# Minibinder substitutions against bacterial archease

The target was a bacterial archease, from a family known for assisting the RNA ligase RtcB.

Target sequence: MERYRLFDHTADVGMELFGKSKQELFSNAAAALTDIIFGGPGKDGGVIYRFEVKSSDIEMLLVEYLSELSYIMQVKRLVPARFTIEFTGENHLACNVSGEKFDPSVHGYQTEVKTVTYHKLIVERNSDGSYYARVILDV

Starting binder (69 residues): QRRERLITEIEASRKMRELLERGDEAGIEALLARVRKRDPRLARFLQNQAADYEEAMEERRERRRREEQ

Predicted starting complex, target first:
């Protein structure tokens, strides 16, 4: 009579992000991703990566930005300490990331992030000018 | 090991994202065809990424239509 079906379920991690400005929103997004992957920031050990991203709108820009940060953190093995973000156009930014090389004897690796997804992606500007965003990660 | 798998997924996803932003349909199909032969799970992963992107773009177009009314 009654049947049930088990299925594979990909683990997801969601971020709700807040900022008084776009600058603060993106800075907090970077901090949140660092916390998810490494459990916290590294020290500024003089390792620097710079990248630029451009997209069609702020939501896609946030995905591109976090995706590049994920690449730097997980492929280039950088544990970030500090981010410097410059918006060089409406949907264009440059980012400097400084930190230290990942060292398994010193750093934790808390969560492996496969992608920054487009699922339920939103960036909203509130009436007081502040920002809210939701981003879901595939882990 | 698991780390090599993660790096492979991140790098492939990065390439897929570039193709999606460009609207390079031929490039997307070529990438999926190459990956499917050697790594069907990775191909499915990339297909899901592309599907998510298309869904998001449709949702955003819908939002814009509502805001213009």

The site included a helical face of the target, with acidic E59, E64 and E68 beside M60, Y71 and V75, and a loop-and-strand stretch from Y109 to I122. The binder met it with helices 1 and 3.

All structures and effects on binding described here were computed, not measured. Substitutions were made in the binder, and each mutant was compared with the reference, the best design up to that point.

## R3K/E11K/A56P

After R3K/E11K/A56P, predicted affinity was far lower. Binder R3 had hydrogen-bonded to the target's Q74 backbone and Y109, A56 had rested on target Y118, and E11 had been peripheral. The mutant could not be placed reliably. Proline may have disrupted helix 3.

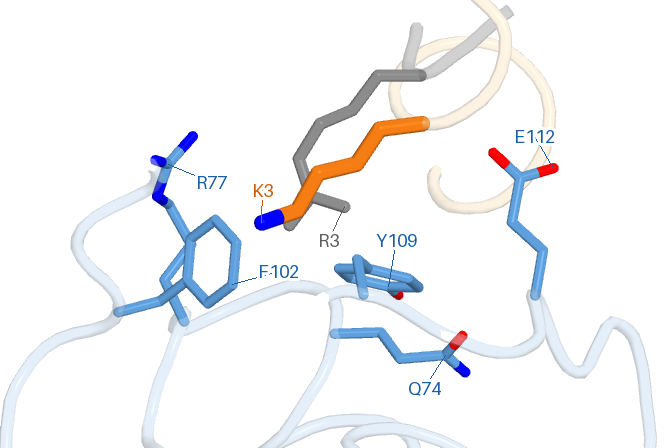
R3K overlaid on the reference pose near target Q74, R77 and Y109, with the old side chain gray, the new one orange and target residues blue. Each close-up shows one of several predicted models, with close polar atoms joined by dashes; some don't hold up in repeat predictions, and the text doesn't count them.

## R3K/L6I/R60Q

R3K/L6I/R60Q yielded a binder predicted to grip the target much less firmly. Besides replacing R3, it put a β-branched residue where binder L6 had lain against target E112 and K114, and removed R60's charge beside target D57 and E59. No dependable pose emerged to explain the loss.

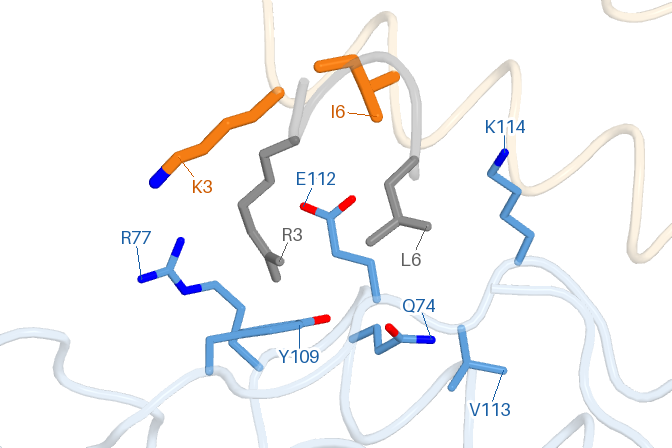
L6I and R3K overlaid on the reference pose near target Q74, E112 and K114.

## R3L/L6F/R63A

In the R3L/L6F/R63A mutant, the modelled bond with the target was far weaker. Binder F6 spread across target Q74 and E112 to K114, but L3 and A63 made no lasting contact. Neither could replace arginine's polar interactions, including R63's salt bridge to target E59.

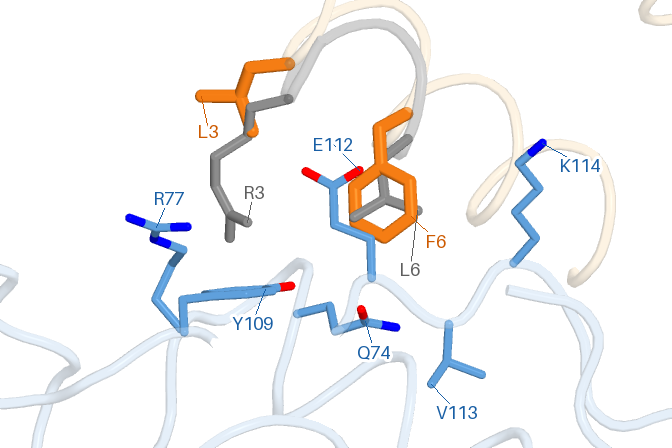
L6F and R3L near target Q74, Y109, E112 and K114.

## R3Q/I10N/E11Q

After R3Q/I10N/E11Q, computed affinity was lower. Binder Q3 only grazed the target, as did Q11. N10 hydrogen-bonded to target Q74 and the V113 backbone but gave up isoleucine's packing on Y71. Burying an amide costs desolvation, which may have offset the new bonds.

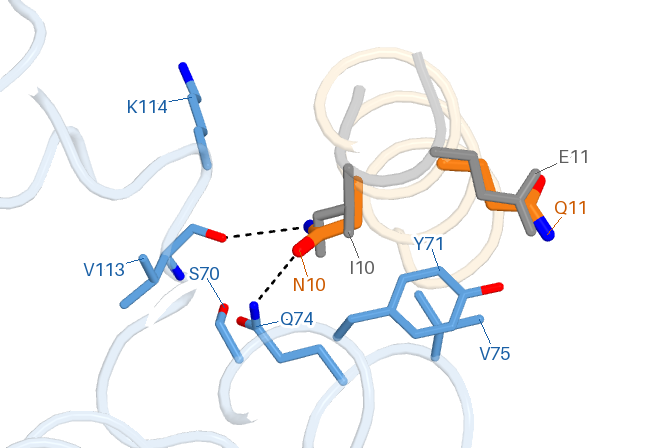
I10N and E11Q near target Y71, Q74, V75 and V113.

## I7P/E9A/R63K

I7P/E9A/R63K gave a much looser predicted grip. Binder positions 7, 9 and 63 lost their respective contacts with target V75, K114 and E59. Lysine kept the charge at 63 without keeping the salt bridge, and proline probably strained helix 1.

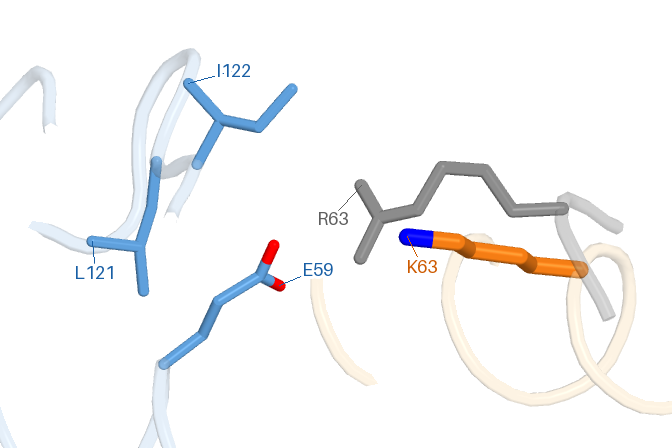
R63K near target E59, L121 and I122.

## R2M/R17T/A56V

With R2M/R17T/A56V, the modelled bond was far weaker. Binder R2 had only brushed target E112, whereas R17 had formed salt bridges with target E64 and E68. Valine added bulk where A56 met target Y118. Without a trustworthy pose, the cause remained unresolved.

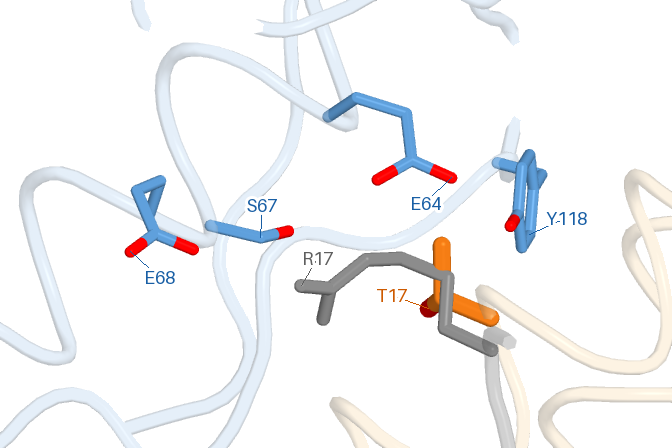
R17T near target E64, S67, E68 and Y118.

## E21D/F45R/R60H

After E21D/F45R/R60H, predicted affinity was about the same, and the reference was kept. Binder D21 drew back from the like charge of target E64, while R45 lost phenylalanine's packing on target K114 and T115. H60 traded salt bridges for packing on target E59 and L121 and a hydrogen bond to the L121 backbone. Gains and losses may have cancelled.

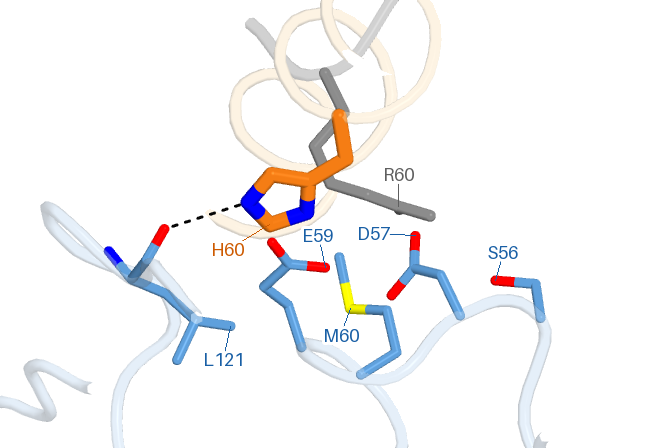
R60H near target D57, E59, M60 and L121.

## R3A/F45R/Y53D

R3A/F45R/Y53D produced a binder expected to hold the target much less firmly. Binder A3 lost contact, R45 merely skimmed target D8 and T10, and D53 set a charge against target Y118 where an aromatic ring had been. Since F45R had appeared in a neutral mutant, the other substitutions were the likelier causes.

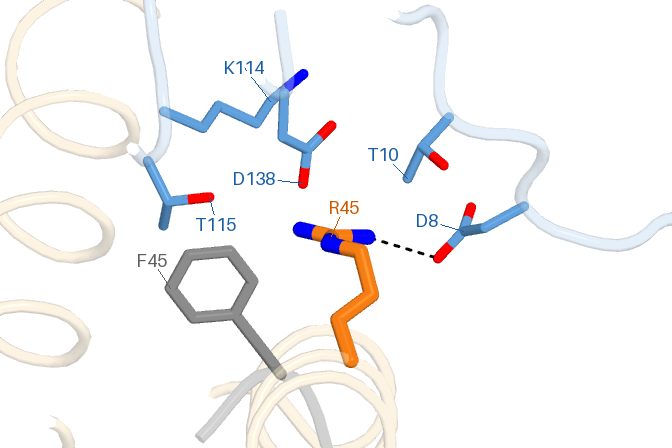
F45R near target D8, T10, K114 and T115.

## F45H/Y53W/R60V

In the F45H/Y53W/R60V mutant, the predicted bond was stronger, and it became the reference. Binder H45 hydrogen-bonded to target T115, and W53 kept a ring on target Y118. V60 packed against target D57 and E59 without arginine's salt bridges, while binder R64 gained one to E59. That neighbor may have made a charge at 60 dispensable, though no substitution could be credited alone.

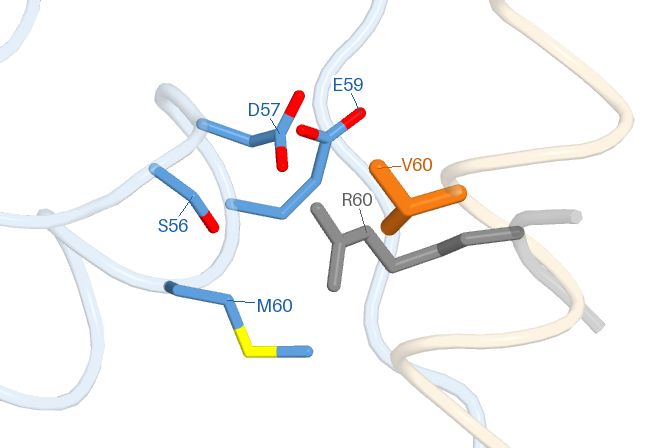
R60V near target D57, E59 and M60.

## L6D/R17V/R63Y

After L6D/R17V/R63Y, computed affinity fell sharply, and no credible pose was found. The mutant removed the salt bridges from binder R17 to target E64 and E68 and from binder R63 to target E59. Aspartate also replaced a leucine next to target E112, where it may have been repelled.

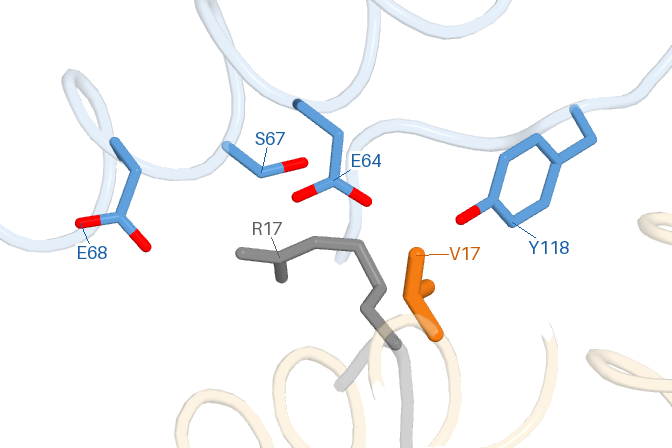
R17V overlaid on the reference pose near target E64, S67, E68 and Y118.

## R3Q/D52W/M57D

R3Q/D52W/M57D yielded a far weaker predicted grip. Along with removing R3, it put a bulky ring where binder D52 had met target Y118, and a charge where binder M57 had packed on target M60. Crowding and lost hydrophobic contact were plausible, but the pose was too uncertain to tell.

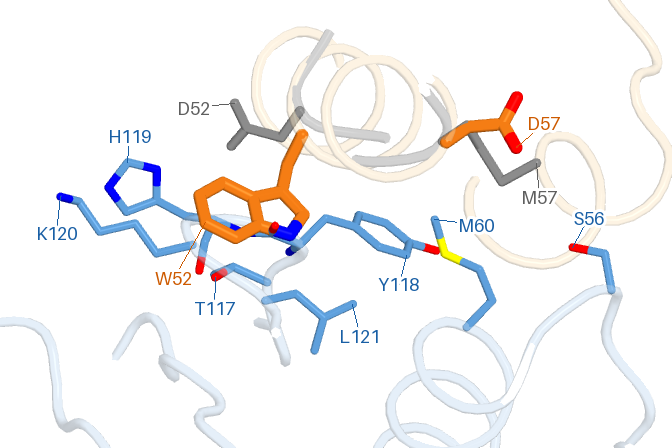
D52W and M57D overlaid on the reference pose near target M60, Y118 and H119.

## R3D/I10Y/V60R

With R3D/I10Y/V60R, the modelled bond was much weaker. Binder D3 paired with target R77, Y10 hydrogen-bonded to target E68, and R60 regained its salt bridges. However, position 3 lost the target's Q74 backbone, and position 10 no longer packed on Q74 or V75. The added charge pairs apparently did not compensate.

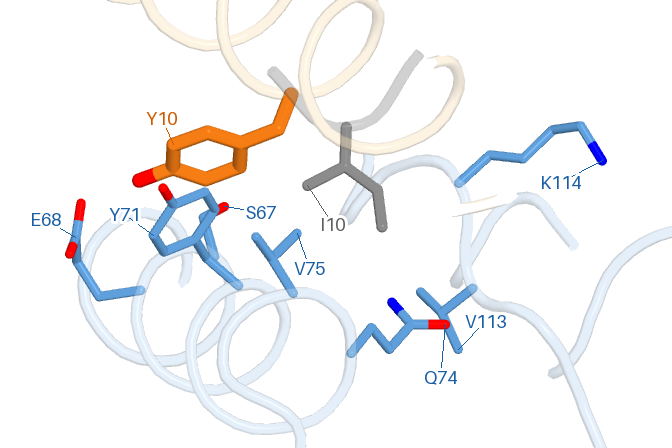
I10Y near target E68, Y71, Q74 and V75.

## R14H/A50V/W53F

After R14H/A50V/W53F, predicted affinity was essentially unchanged, so the reference stayed. Binder H14 still lay on target Y71 but lost the salt bridge to E68, and position 50 remained out of contact. F53 touched target M60 as well as Y118, which may have helped balance the loss.

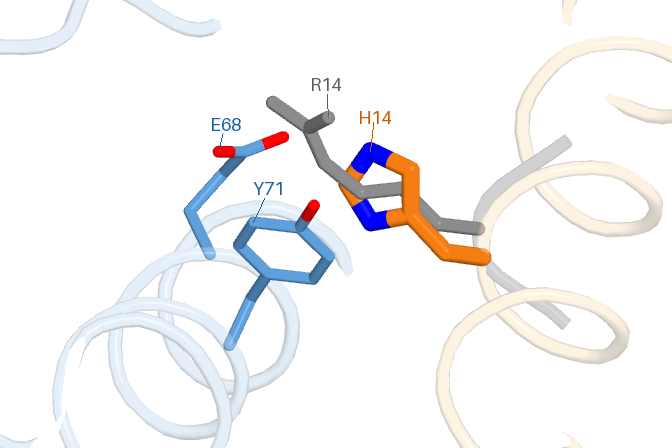
R14H near target E68 and Y71.

## R3T/R17F/E21Y

R3T/R17F/E21Y gave a binder predicted to grip far less firmly. Binder F17 exchanged salt bridges for packing on target V63, S67 and Y118, and Y21 leaned on target S55. T3 made no stable contact, so the missing bond to the target's Q74 backbone was again a suspect.

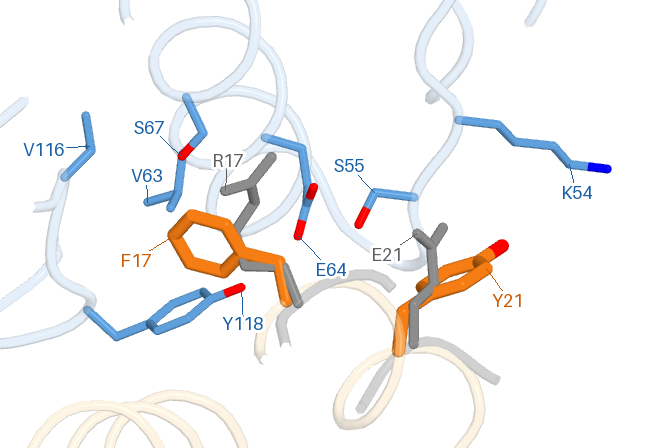
R17F and E21Y near target S55, V63, E64, S67 and Y118.

## L6M/E21V/R63M

In the L6M/E21V/R63M mutant, the computed bond was far weaker. Binder M6 kept target E112 but exchanged K114 for Q74, and V21 hardly reached the target. M63 lost arginine's salt bridge to target E59 and hydrogen bond to the V123 backbone, neither of which methionine can supply.

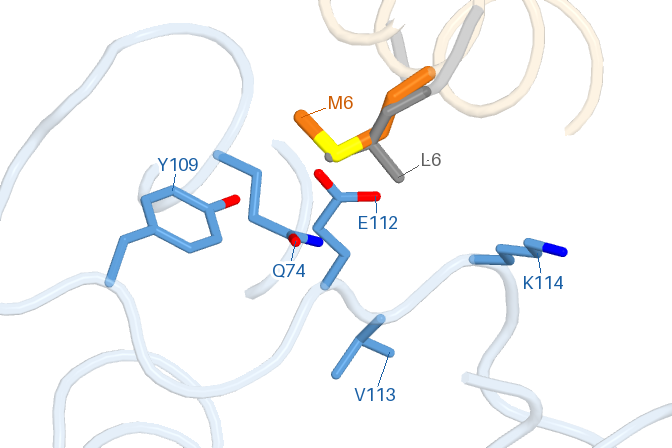
L6M near target Q74, E112 and K114.

## E9Q/R17T/W53F

After E9Q/R17T/W53F, predicted affinity was higher, and this mutant became the reference. Binder Q9 still lay against target K114, T17 packed on target E64 without arginine's salt bridges, and F53 spanned target M60 and Y118. Binder E21 gained packing on M60 and a hydrogen bond to Y118, perhaps because smaller neighbors left room. R17T and W53F had each appeared in a mutant that brought no gain, so their value seemed to depend on context.

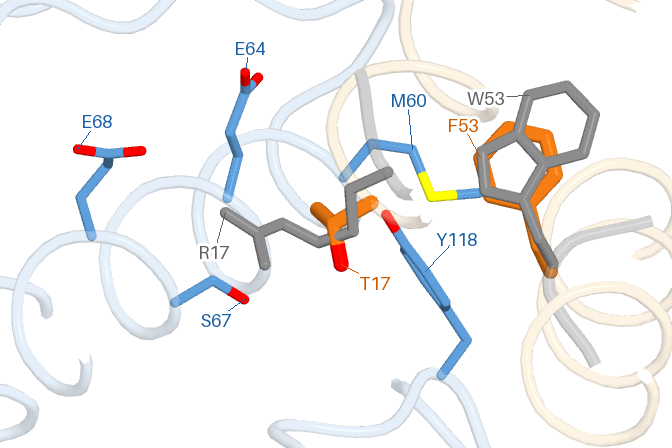
R17T and W53F near target M60, E64, E68 and Y118.

## L6F/L20K/D52P

L6F/L20K/D52P yielded a much poorer predicted grip, with no reliable pose. Binder L6 had packed on target E112, L20 had grazed target Y118, and D52 had contacted both Y118 and H119. Proline, which lacks a backbone NH, may have distorted helix 3 at that contact.

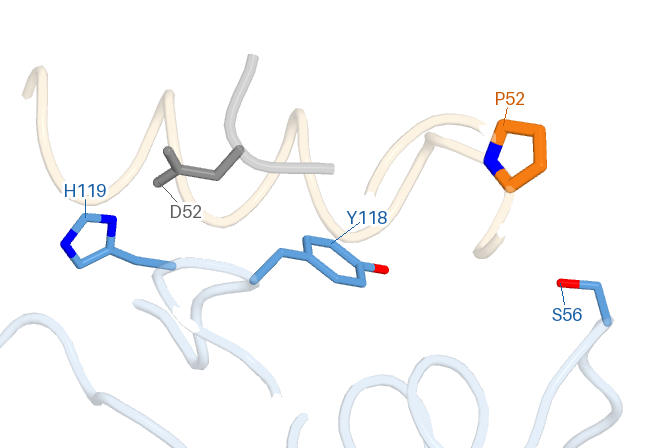
D52P overlaid on the reference pose near target S56, Y118 and H119.

## The best design

The best design carried E9Q/R17T/F45H/Y53F/R60V relative to the start. It was predicted to bind far more strongly than the starting binder, with a confidently modelled interface.

Its sequence: QRRERLITQIEASRKMTELLERGDEAGIEALLARVRKRDPRLARHLQNQAADFEEAMEEVRERRRREEQ

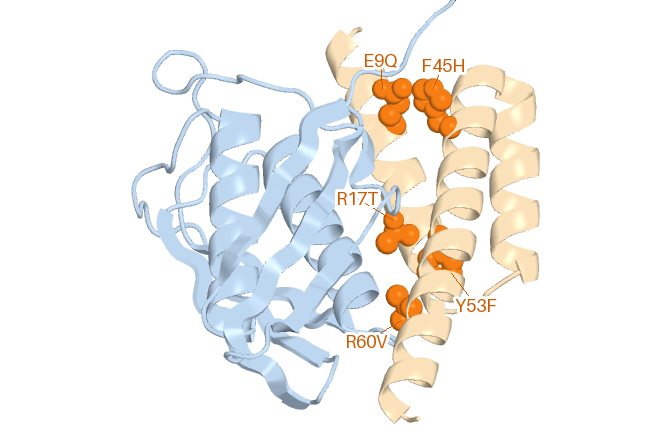
The whole final complex, with the target pale blue, the binder pale orange and side chains that differ from the start as orange spheres.

## What the target wants from a binder

Because substitutions always came in groups, these preferences are inferences. On helix 1, the predictions favored arginine at binder position 3, hydrogen-bonded to the target's Q74 backbone despite nearby R77. They also favored leucine at 6 against target E112, and isoleucines at 7 and 10 on the patch around target Y71 and V75. Every mutant altering one of these positions fared worse. Glutamine at 9, threonine at 17 and glutamate at 21 worked together, while arginine at 14 paired with target E68 but appeared replaceable.

On helix 3, the predictions favored an aromatic residue at binder position 53 against target Y118, with phenylalanine also reaching M60. Aspartate at 52, alanine at 56 and methionine at 57 were best left in place, and histidine suited 45. Arginines at 63 and 64 served the target's acidic D57/E59 patch, with compact valine accepted at 60.

The predictions disfavored prolines within the helices, aspartate at binder positions 6, 53 or 57, replacing R3 or R63 even with lysine, and trading the hydrophobic packing of I10 for extra hydrogen bonds.